The target is a pectate lyase from a fabid plant, or possibly one domain of it; enzymes of this family cleave the pectin of plant cell walls. Its binding site here is an exposed strand with loops at either end and a helix nearby, and the design is a 65-residue minibinder. All structures and effects on binding are predictions, and they may be mistaken.

Target sequence: MIRDSVDHAGLRTESDGDGISVFGSSNLWFDHLSMSNCKDGLIDAIQGSTAITISNCHFTRHNDVMLFGASDAYAGDSIMQVTVAFNHFGRGLVQRMPRCRWGFFHVVNNDYTHWLMYAIGGSQHPTIISQGNRFIAPPNLAAKEVTKRDDAPQSEWKSWTWRSKGDLLMNGAFFVQSGSPSKNWKFSRLDMIKAKPGTFVPRLTRFSGSLDCKVGQRC

Starting binder: DEDDLDAMVALAYRIAKKLAAKYGDDDLNTNINEKDDGSVQSSVYGYTVRASMKDGKPVAVVTKS

Folding the sequences together gives this model.
């Protein structure tokens, strides 16, 4: 299933406009969206949502970009499987690209060029597989870590499977890994995208966002 | 410019990957830093890979630290 592009800067910068909220839904594909400055998250998925692909999107100017799983207490989100692929996480983004709970998340061949705090976060035992992304750290020395674990001590999150394989890490960016180092991770409900090296990312994402973008509009 | 940066990064990446593979590390995440002189640099298993542009093409120097 494909949703329409959401690219109306005036409506999103000044209004109580919502991003995309996926509630208890599955088999969804969000492709070629340009999104910024929504009321809450740009794309959220909660309450047993699964089999979701977010691809070829361009995200800018937002704090809480993506939330997958709204509560540490809702174990029903353990079935969540989301692919985040070929997106450009651009200027003015603060955090949560994505922020994950419980489920299985494949973050593959995305371009993270300007995060302000961190890129990939989570709480409550998510599985996060990062492959072939480009992470360009901001100048801020306090923001070099790609990853953020919330609401858990290291003794707990050391067992969460957060793996980075074949990522391109630039300008001091680093990914703090945890969990088992060598496994073939598989979705039960989605096919896994075969990652390309992170050096391909600038080409892979050059047409991210709305295909109808015009000069002077947000893309 | 960004095309030059991408070219230098791609070259440094390929060399760093080959060096890591000699140590059995086929899954290495590659670390690359932009330098003030416009070059890029990667450190891997005690080697330093530095790529810069010369006559419109990327070139690299590998040294052992």
């Amino acid at each position: 299933m494909i949703r329409d592009s959401v690219d109306h800067a005036g409506l999103r910068t000044e209004s109580d406009g919502d991003g995309i909220s996926v509630f208890g839904s599955s088999n969804l594909w969000f492709d070629h969206l340009s999104m910024s400055n929504c009321k809450d998250g740009l794309i959220d998925a909660i309450q047993g949502s699964t089999a979701i692909t977010i691809s070829n999107c361009h995200f800018t100017r937002h704090n809480d970009v993506m939330l997958f799983g709204a509560s540490d207490a809702y174990a029903g989100d353990s079935i969540m499987q989301v692919t985040v692929a070929f997106n450009h996480f651009g200027r003015g983004l603060v955090q949560r690209m994505p922020r994950c709970r419980w489920g299985f998340f494949h973050v593959v061949n995305n371009d993270y060029t300007h995060w302000l705090m961190y890129a990939i976060g989570g709480s409550q035992h998510p599985t996060i597989i990062s492959q072939g992304n480009r992470f360009i750290a901001p100048p801020n020395l306090a923001a070099k870590e790609v990853t953020k674990r919330d609401d858990a001590p290291q003794s707990e999150w050391k067992s969460w499977t957060w793996r980075s394989k074949g990522d391109l890490l630039m300008n001091g960016a680093f990914f703090v890994q945890s969990g088992s180092p060598s496994k073939n991770w598989k979705f039960s409900r989605l096919d896994m995208i075969k990652a390309k090296p992170g050096t391909f990312v600038p080409r892979l994402t050059r047409f991210s966002g709305s295909l109808d973008c015009k000069v002077g509009q947000r893309c | 410019d960004e095309d030059d940066l991408d070219a230098m990064v791609a070259l440094a990446y390929r060399i760093a990957k080959k060096l890591a593979a000699k140590y059995g590390d086929d899954d290495l995440n590659t670390n690359i830093n932009e330098k003030d002189d416009g070059s890029v640099q990667s450190s891997v298993y005690g080697y330093t890979v530095r790529a810069s542009m010369k006559d419109g093409k990327p070139v690299a120097v590998v040294t052992k630290s």

The binder lays its first strand, T30 to E34, alongside the target's D167 to N171, pairing backbone to backbone. The loop before that strand meets the target's S164 to D167, while the binder's first helix reaches the target's R134, L168, P197, T199 and P202. Each candidate is made from and compared with the baseline, the best design so far.

The first candidate combines D27->E, N33->K and E34->P. The binder's D27 forms a salt bridge with the target's K165, N33 hydrogen-bonds to the backbone of the target's N171 and G172, and E34 bonds to N171 through both backbone and side chain. It scores below the baseline, with no reliable binding pose. Proline lacks a backbone NH and could disturb the end of the strand, though the other substitutions may share the blame.

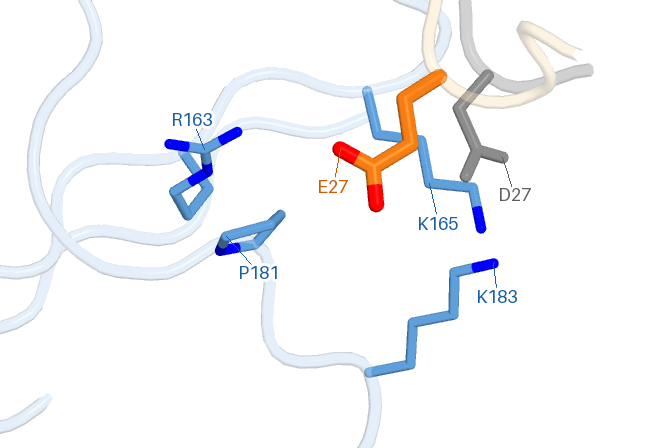
D27->E near the target's R163, K165 and K183, with the old side chain gray, the new one orange and target residues blue. In every panel, a dashed line is a polar contact in that particular model; the text follows the consensus of the predictions, so the two can differ.

Y13->R replaces a ring on the binder's helix that rests against the target's P197 and T199. The predicted effect is strongly negative, and the binder's placement becomes uncertain. A long, positively charged side chain may be hard to accommodate against this uncharged patch.

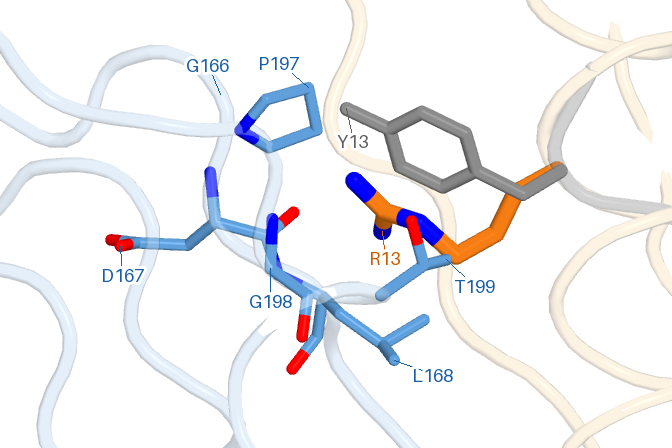
Y13->R, overlaid on the baseline pose, with the target's L168, P197 and T199.

Next come D6->W, L28->F and N31->L. In the binder, D6 makes a salt bridge with the target's R134 and lies against P202, L28 grazes G166, and N31 rests on L169. Together they are expected to hurt a great deal. No dependable pose emerges; losing the charge pair with R134 is a plausible cause, but it cannot be separated from the rest.

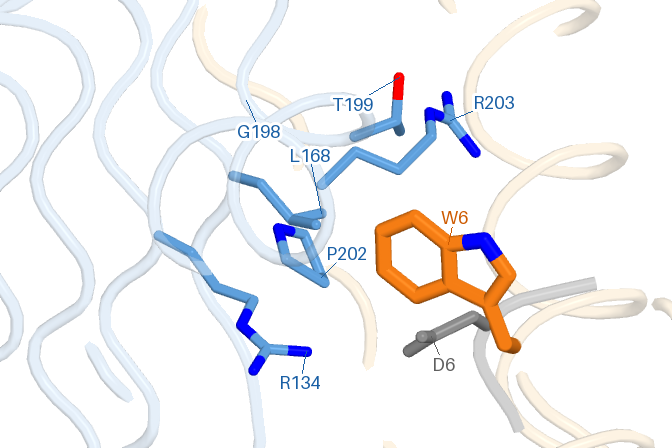
D6->W with the target's R134, T199, P202 and R203.

D6->H, T30->V and I32->F alter the same salt bridge along with the strand, where the binder's T30 and I32 pair with the target's backbone and I32 leans on L168. This candidate scores far below the baseline and has no convincing pose. Histidine cannot supply a negative charge, and phenylalanine may be too broad for the isoleucine's place, so there is more than one suspect.

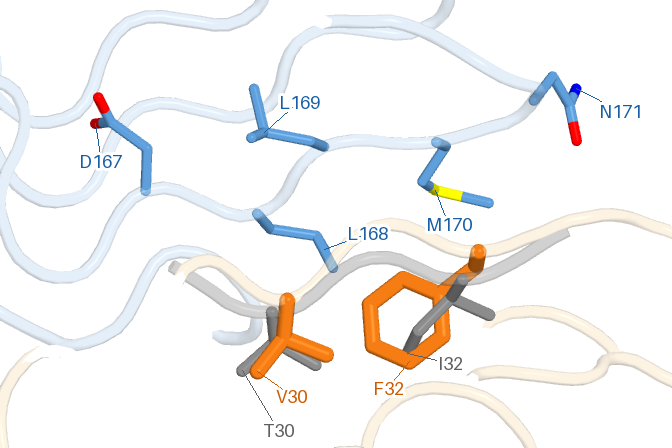
I32->F and T30->V, overlaid on the baseline pose, along the target's D167 to N171.

V9->Y changes a small helix residue touching the target's L168, and with it N33->L and E34->Y change the binder's polar contacts around N171 and G172. Binding is predicted to be much weaker, again without a settled pose. Leucine cannot make asparagine's side-chain hydrogen bonds, and a ring at position 9 could crowd L168.

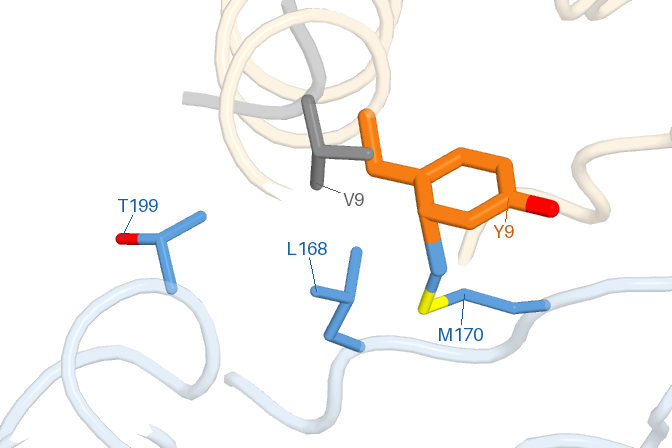
V9->Y with the target's L168, M170 and T199.

N31->Y acts alone on the binder strand residue that lies against the target's L169. This substitution is expected to help greatly, and it becomes part of the baseline. The tyrosine has the same partner as the asparagine, so the likely gain is in the quality of the contact: a broad aromatic face can cover a leucine better than a small polar amide. Tyrosine also favors strand conformations, which may steady the pairing.

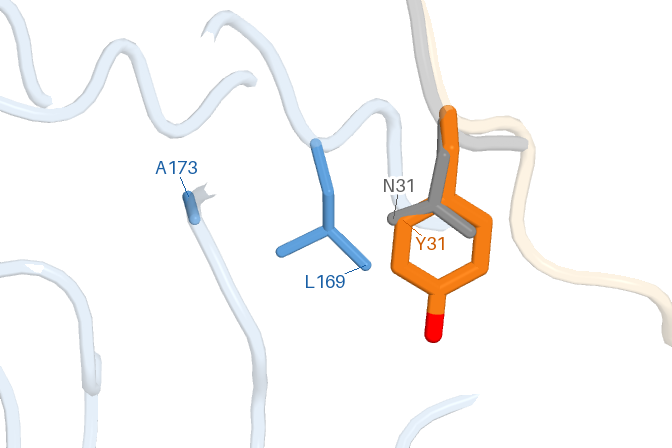
N31->Y with the target's L169 and A173.

The next candidate carries N29->Y, I32->K and E34->S. The binder's N29 hydrogen-bonds to the target's S164 and the backbone of G166 and D167, I32 sits on L168, and E34 contacts M170 and N171. The predicted effect is large and negative, leaving the pose unresolved. Tyrosine probably cannot reproduce the compact amide's bonds, lysine brings charge to a hydrophobic contact, and serine has little reach; any of these could matter.

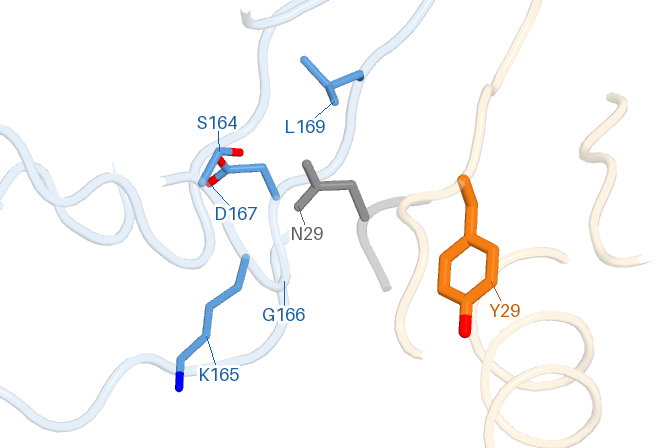
N29->Y, overlaid on the baseline pose, with the target's S164, G166, D167 and L169.

D27->S shortens a binder loop residue that now touches the target's K165 and makes a backbone hydrogen bond with G166. It scores about level with the baseline, which keeps D27. The serine has no persistent contact with the target, suggesting that these loop contacts contribute little.

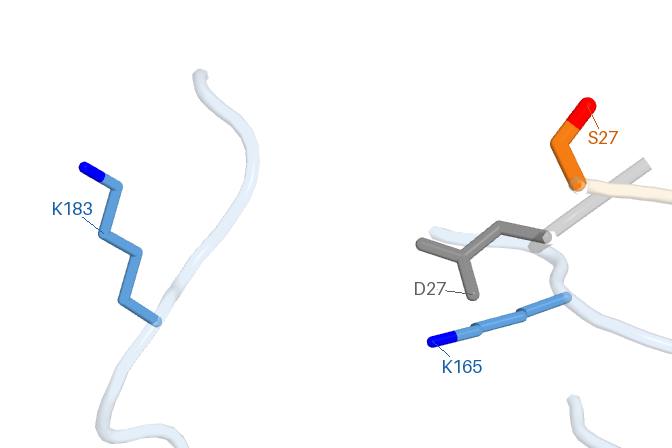
D27->S near the target's K165 and K183.

D6->V, Y13->Q and D27->W together change the binder's contacts with the target's R134 and P202, with P197 and T199, and with K165 and G166. The result is predicted to bind far more weakly. V6 still touches P202 but loses the salt bridge, Q13 retains only T199, and W27 lies against K165 without the bond to G166. Since position 27 has just tolerated losing its contacts, the helix substitutions look more suspicious, although tryptophan's bulk is untested alone.

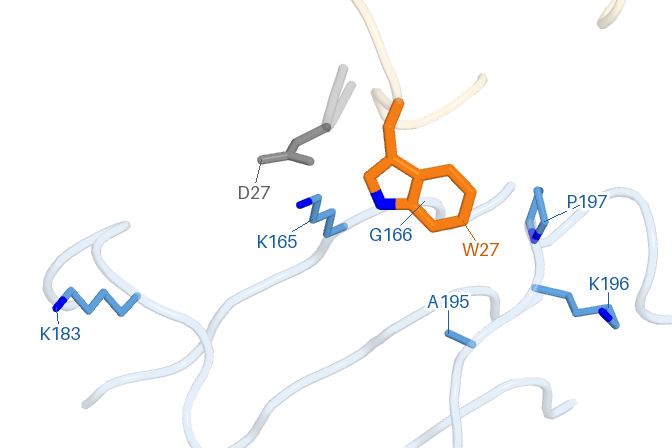
D27->W with the target's K165, G166, K183 and P197.

D6->Y changes only the binder's aspartate that pairs with the target's R134 and touches P202. It is expected to hurt badly. The tyrosine lies against P202 and R203 and even hydrogen-bonds to R203, but the salt bridge is gone, and the binder's E34 no longer packs against N171. The new contacts apparently cannot replace the charge pair.

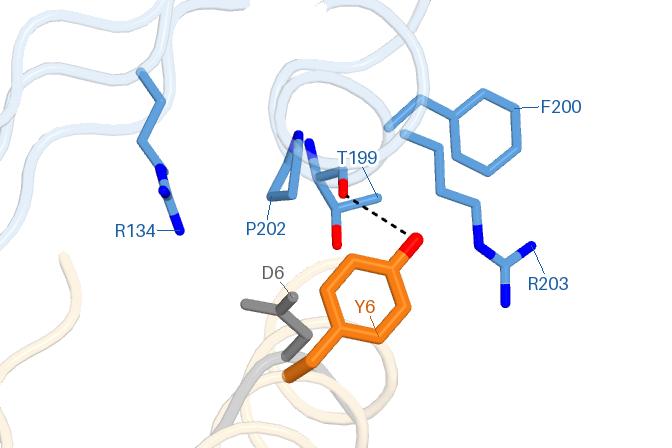
D6->Y with the target's R134, P202 and R203.

In another candidate, D6->L is joined by L28->I, at the binder's glancing contact with the target's G166, and E34->Y, beside M170 and N171. The trio scores below the baseline. L6 keeps P202 but not R134, I28 still only brushes G166, and Y34 rests on M170 and N171 without the glutamate's hydrogen bonds. The binder's V9 also loses a contact with M170. Lost polar interactions at either end of the interface could explain the decline.

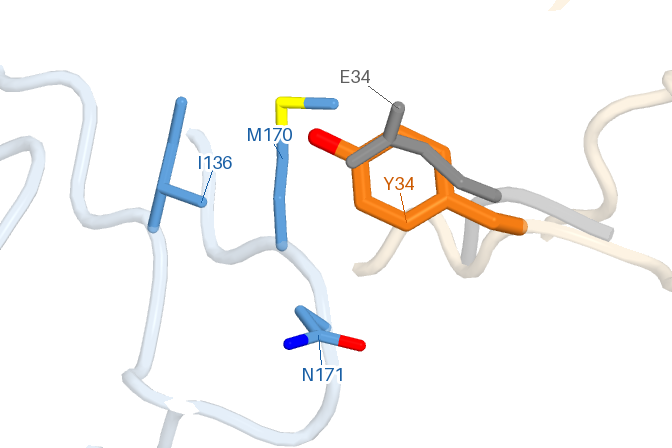
E34->Y with the target's I136, M170 and N171.

Y13->S, L28->T and S43->K involve the binder's ring on the target's P197 and T199, the leucine skimming G166, and a second-strand serine with no lasting target contact. This candidate is predicted to bind more tightly, and all three substitutions enter the baseline. T28 packs against K165, which D27 lets go, and hydrogen-bonds to the backbone of G166. The binder's I32 gains contact with M170, S13 hardly reaches T199, and K43 makes no steady contact. The threonine offers an appealing explanation, but no substitution here is isolated. Evidently the ring at position 13 is dispensable in this setting, so the earlier trouble probably came from arginine itself.

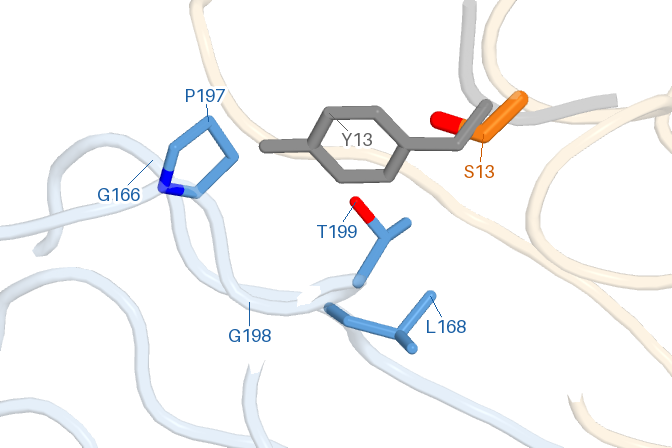
Y13->S with the target's L168, P197 and T199.

T30->A, I32->Q and E34->Q all fall on the binder's pairing strand, where T30 and I32 pack against the target's L168, and I32 and E34 meet M170 and N171. Their predicted effect is sharply negative. The backbone bonds at positions 30 and 32 survive, but both side chains lose L168, and Q34 has no stable contact. The binder shifts, pulling V9 off L168 and bringing its K17 near the target's like-charged R203. Backbone pairing alone seems insufficient without side chains to hold it in place.

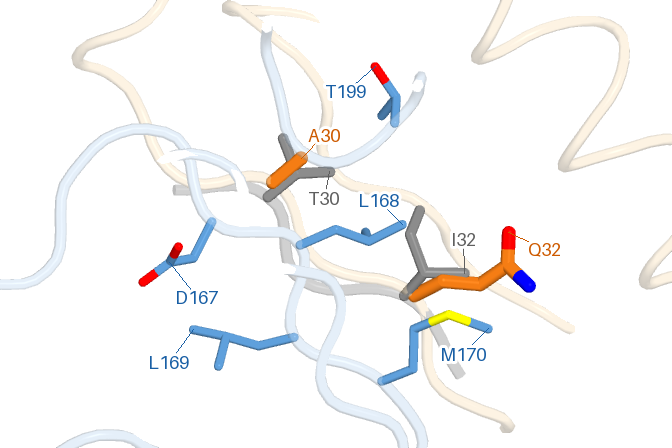
I32->Q and T30->A with the target's D167, L168, L169 and M170.

T30->V swaps a hydroxyl for a methyl on the binder residue that pairs with the target's D167 and L169 and touches L168. The predicted effect is essentially neutral, so T30 stays. Valine keeps those contacts, as expected of a side chain with the same branched shape. In the binder's loop, D27 regains its salt bridge with K165 while T28 loses its bond to G166.

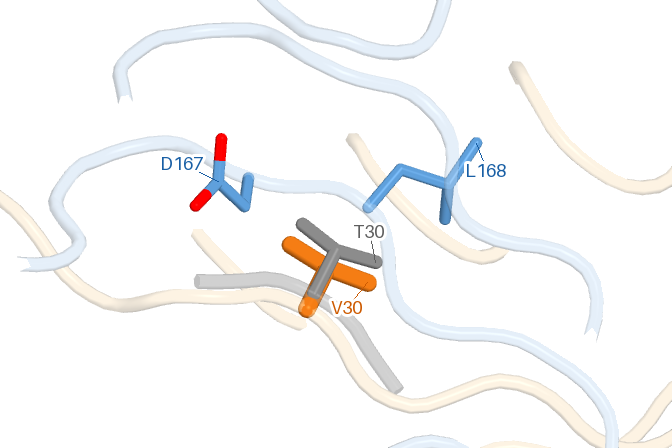
T30->V with the target's D167 and L168.

D6->L, now by itself, replaces the binder's acidic partner for the target's R134, which also touches P202. It is expected to hurt, though less than tyrosine did on the earlier baseline. Leucine preserves the P202 contact and loses only the salt bridge, making this the clearest indication that the charge matters.

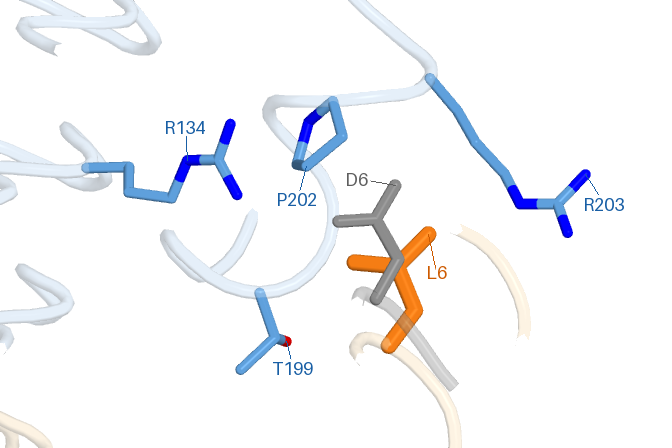
D6->L with the target's R134, T199 and P202.

K18->R and D36->P change binder residues with no regular target contact, in the helix and a loop, and accompany T30->V beside the target's L168. The candidate scores much the same as the baseline and is not carried forward. R18 and P36 stay clear of the target, and V30 again keeps the threonine's contacts. Several neighboring contacts come and go, with no evident net effect.

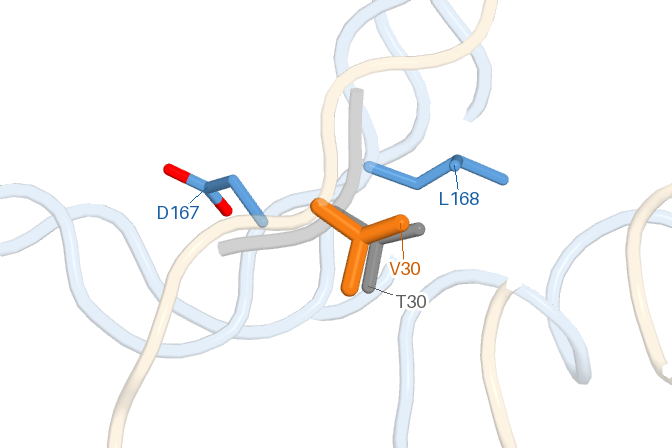
T30->V, in this combination, beside the target's D167 and L168.

The best design overall carries N31->Y, Y13->S, L28->T and S43->K. It scores far above the start, and its interface is predicted with confidence.

Final binder: DEDDLDAMVALASRIAKKLAAKYGDDDTNTYINEKDDGSVQSKVYGYTVRASMKDGKPVAVVTKS

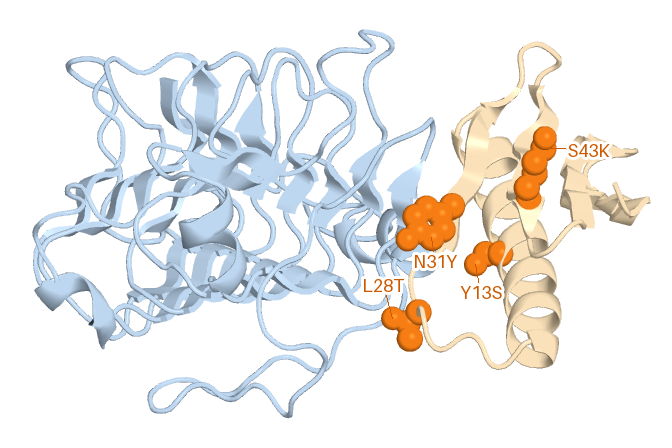
The final complex, with the target pale blue, the binder pale orange and side chains that differ from the start as orange spheres.

The predictions favor a binder that pairs a strand with the target's D167 to N171 and covers the hydrophobic side chains there. At binder position 31 they favor tyrosine over asparagine against L169, the largest gain traceable to one substitution. Around L168 they favor compact, branched residues: threonine or valine at 30 and, on less direct evidence, isoleucine at 32 and valine at 9. Position 6 should keep its negative charge for R134, since every candidate removing it scores lower, even with new contacts.

The binder's N29, N33 and E34 supply hydrogen bonds at the strand's ends and seem worth keeping, though they were only changed in combinations. Threonine at 28 and serine at 13 belong to a favorable set whose credit remains shared, while position 27 tolerates serine and positions away from the target appear permissive. The predictions argue against arginine at 13 and uncharged replacements at 6, and more tentatively against polar or bulky residues at 32 and proline in the pairing strand.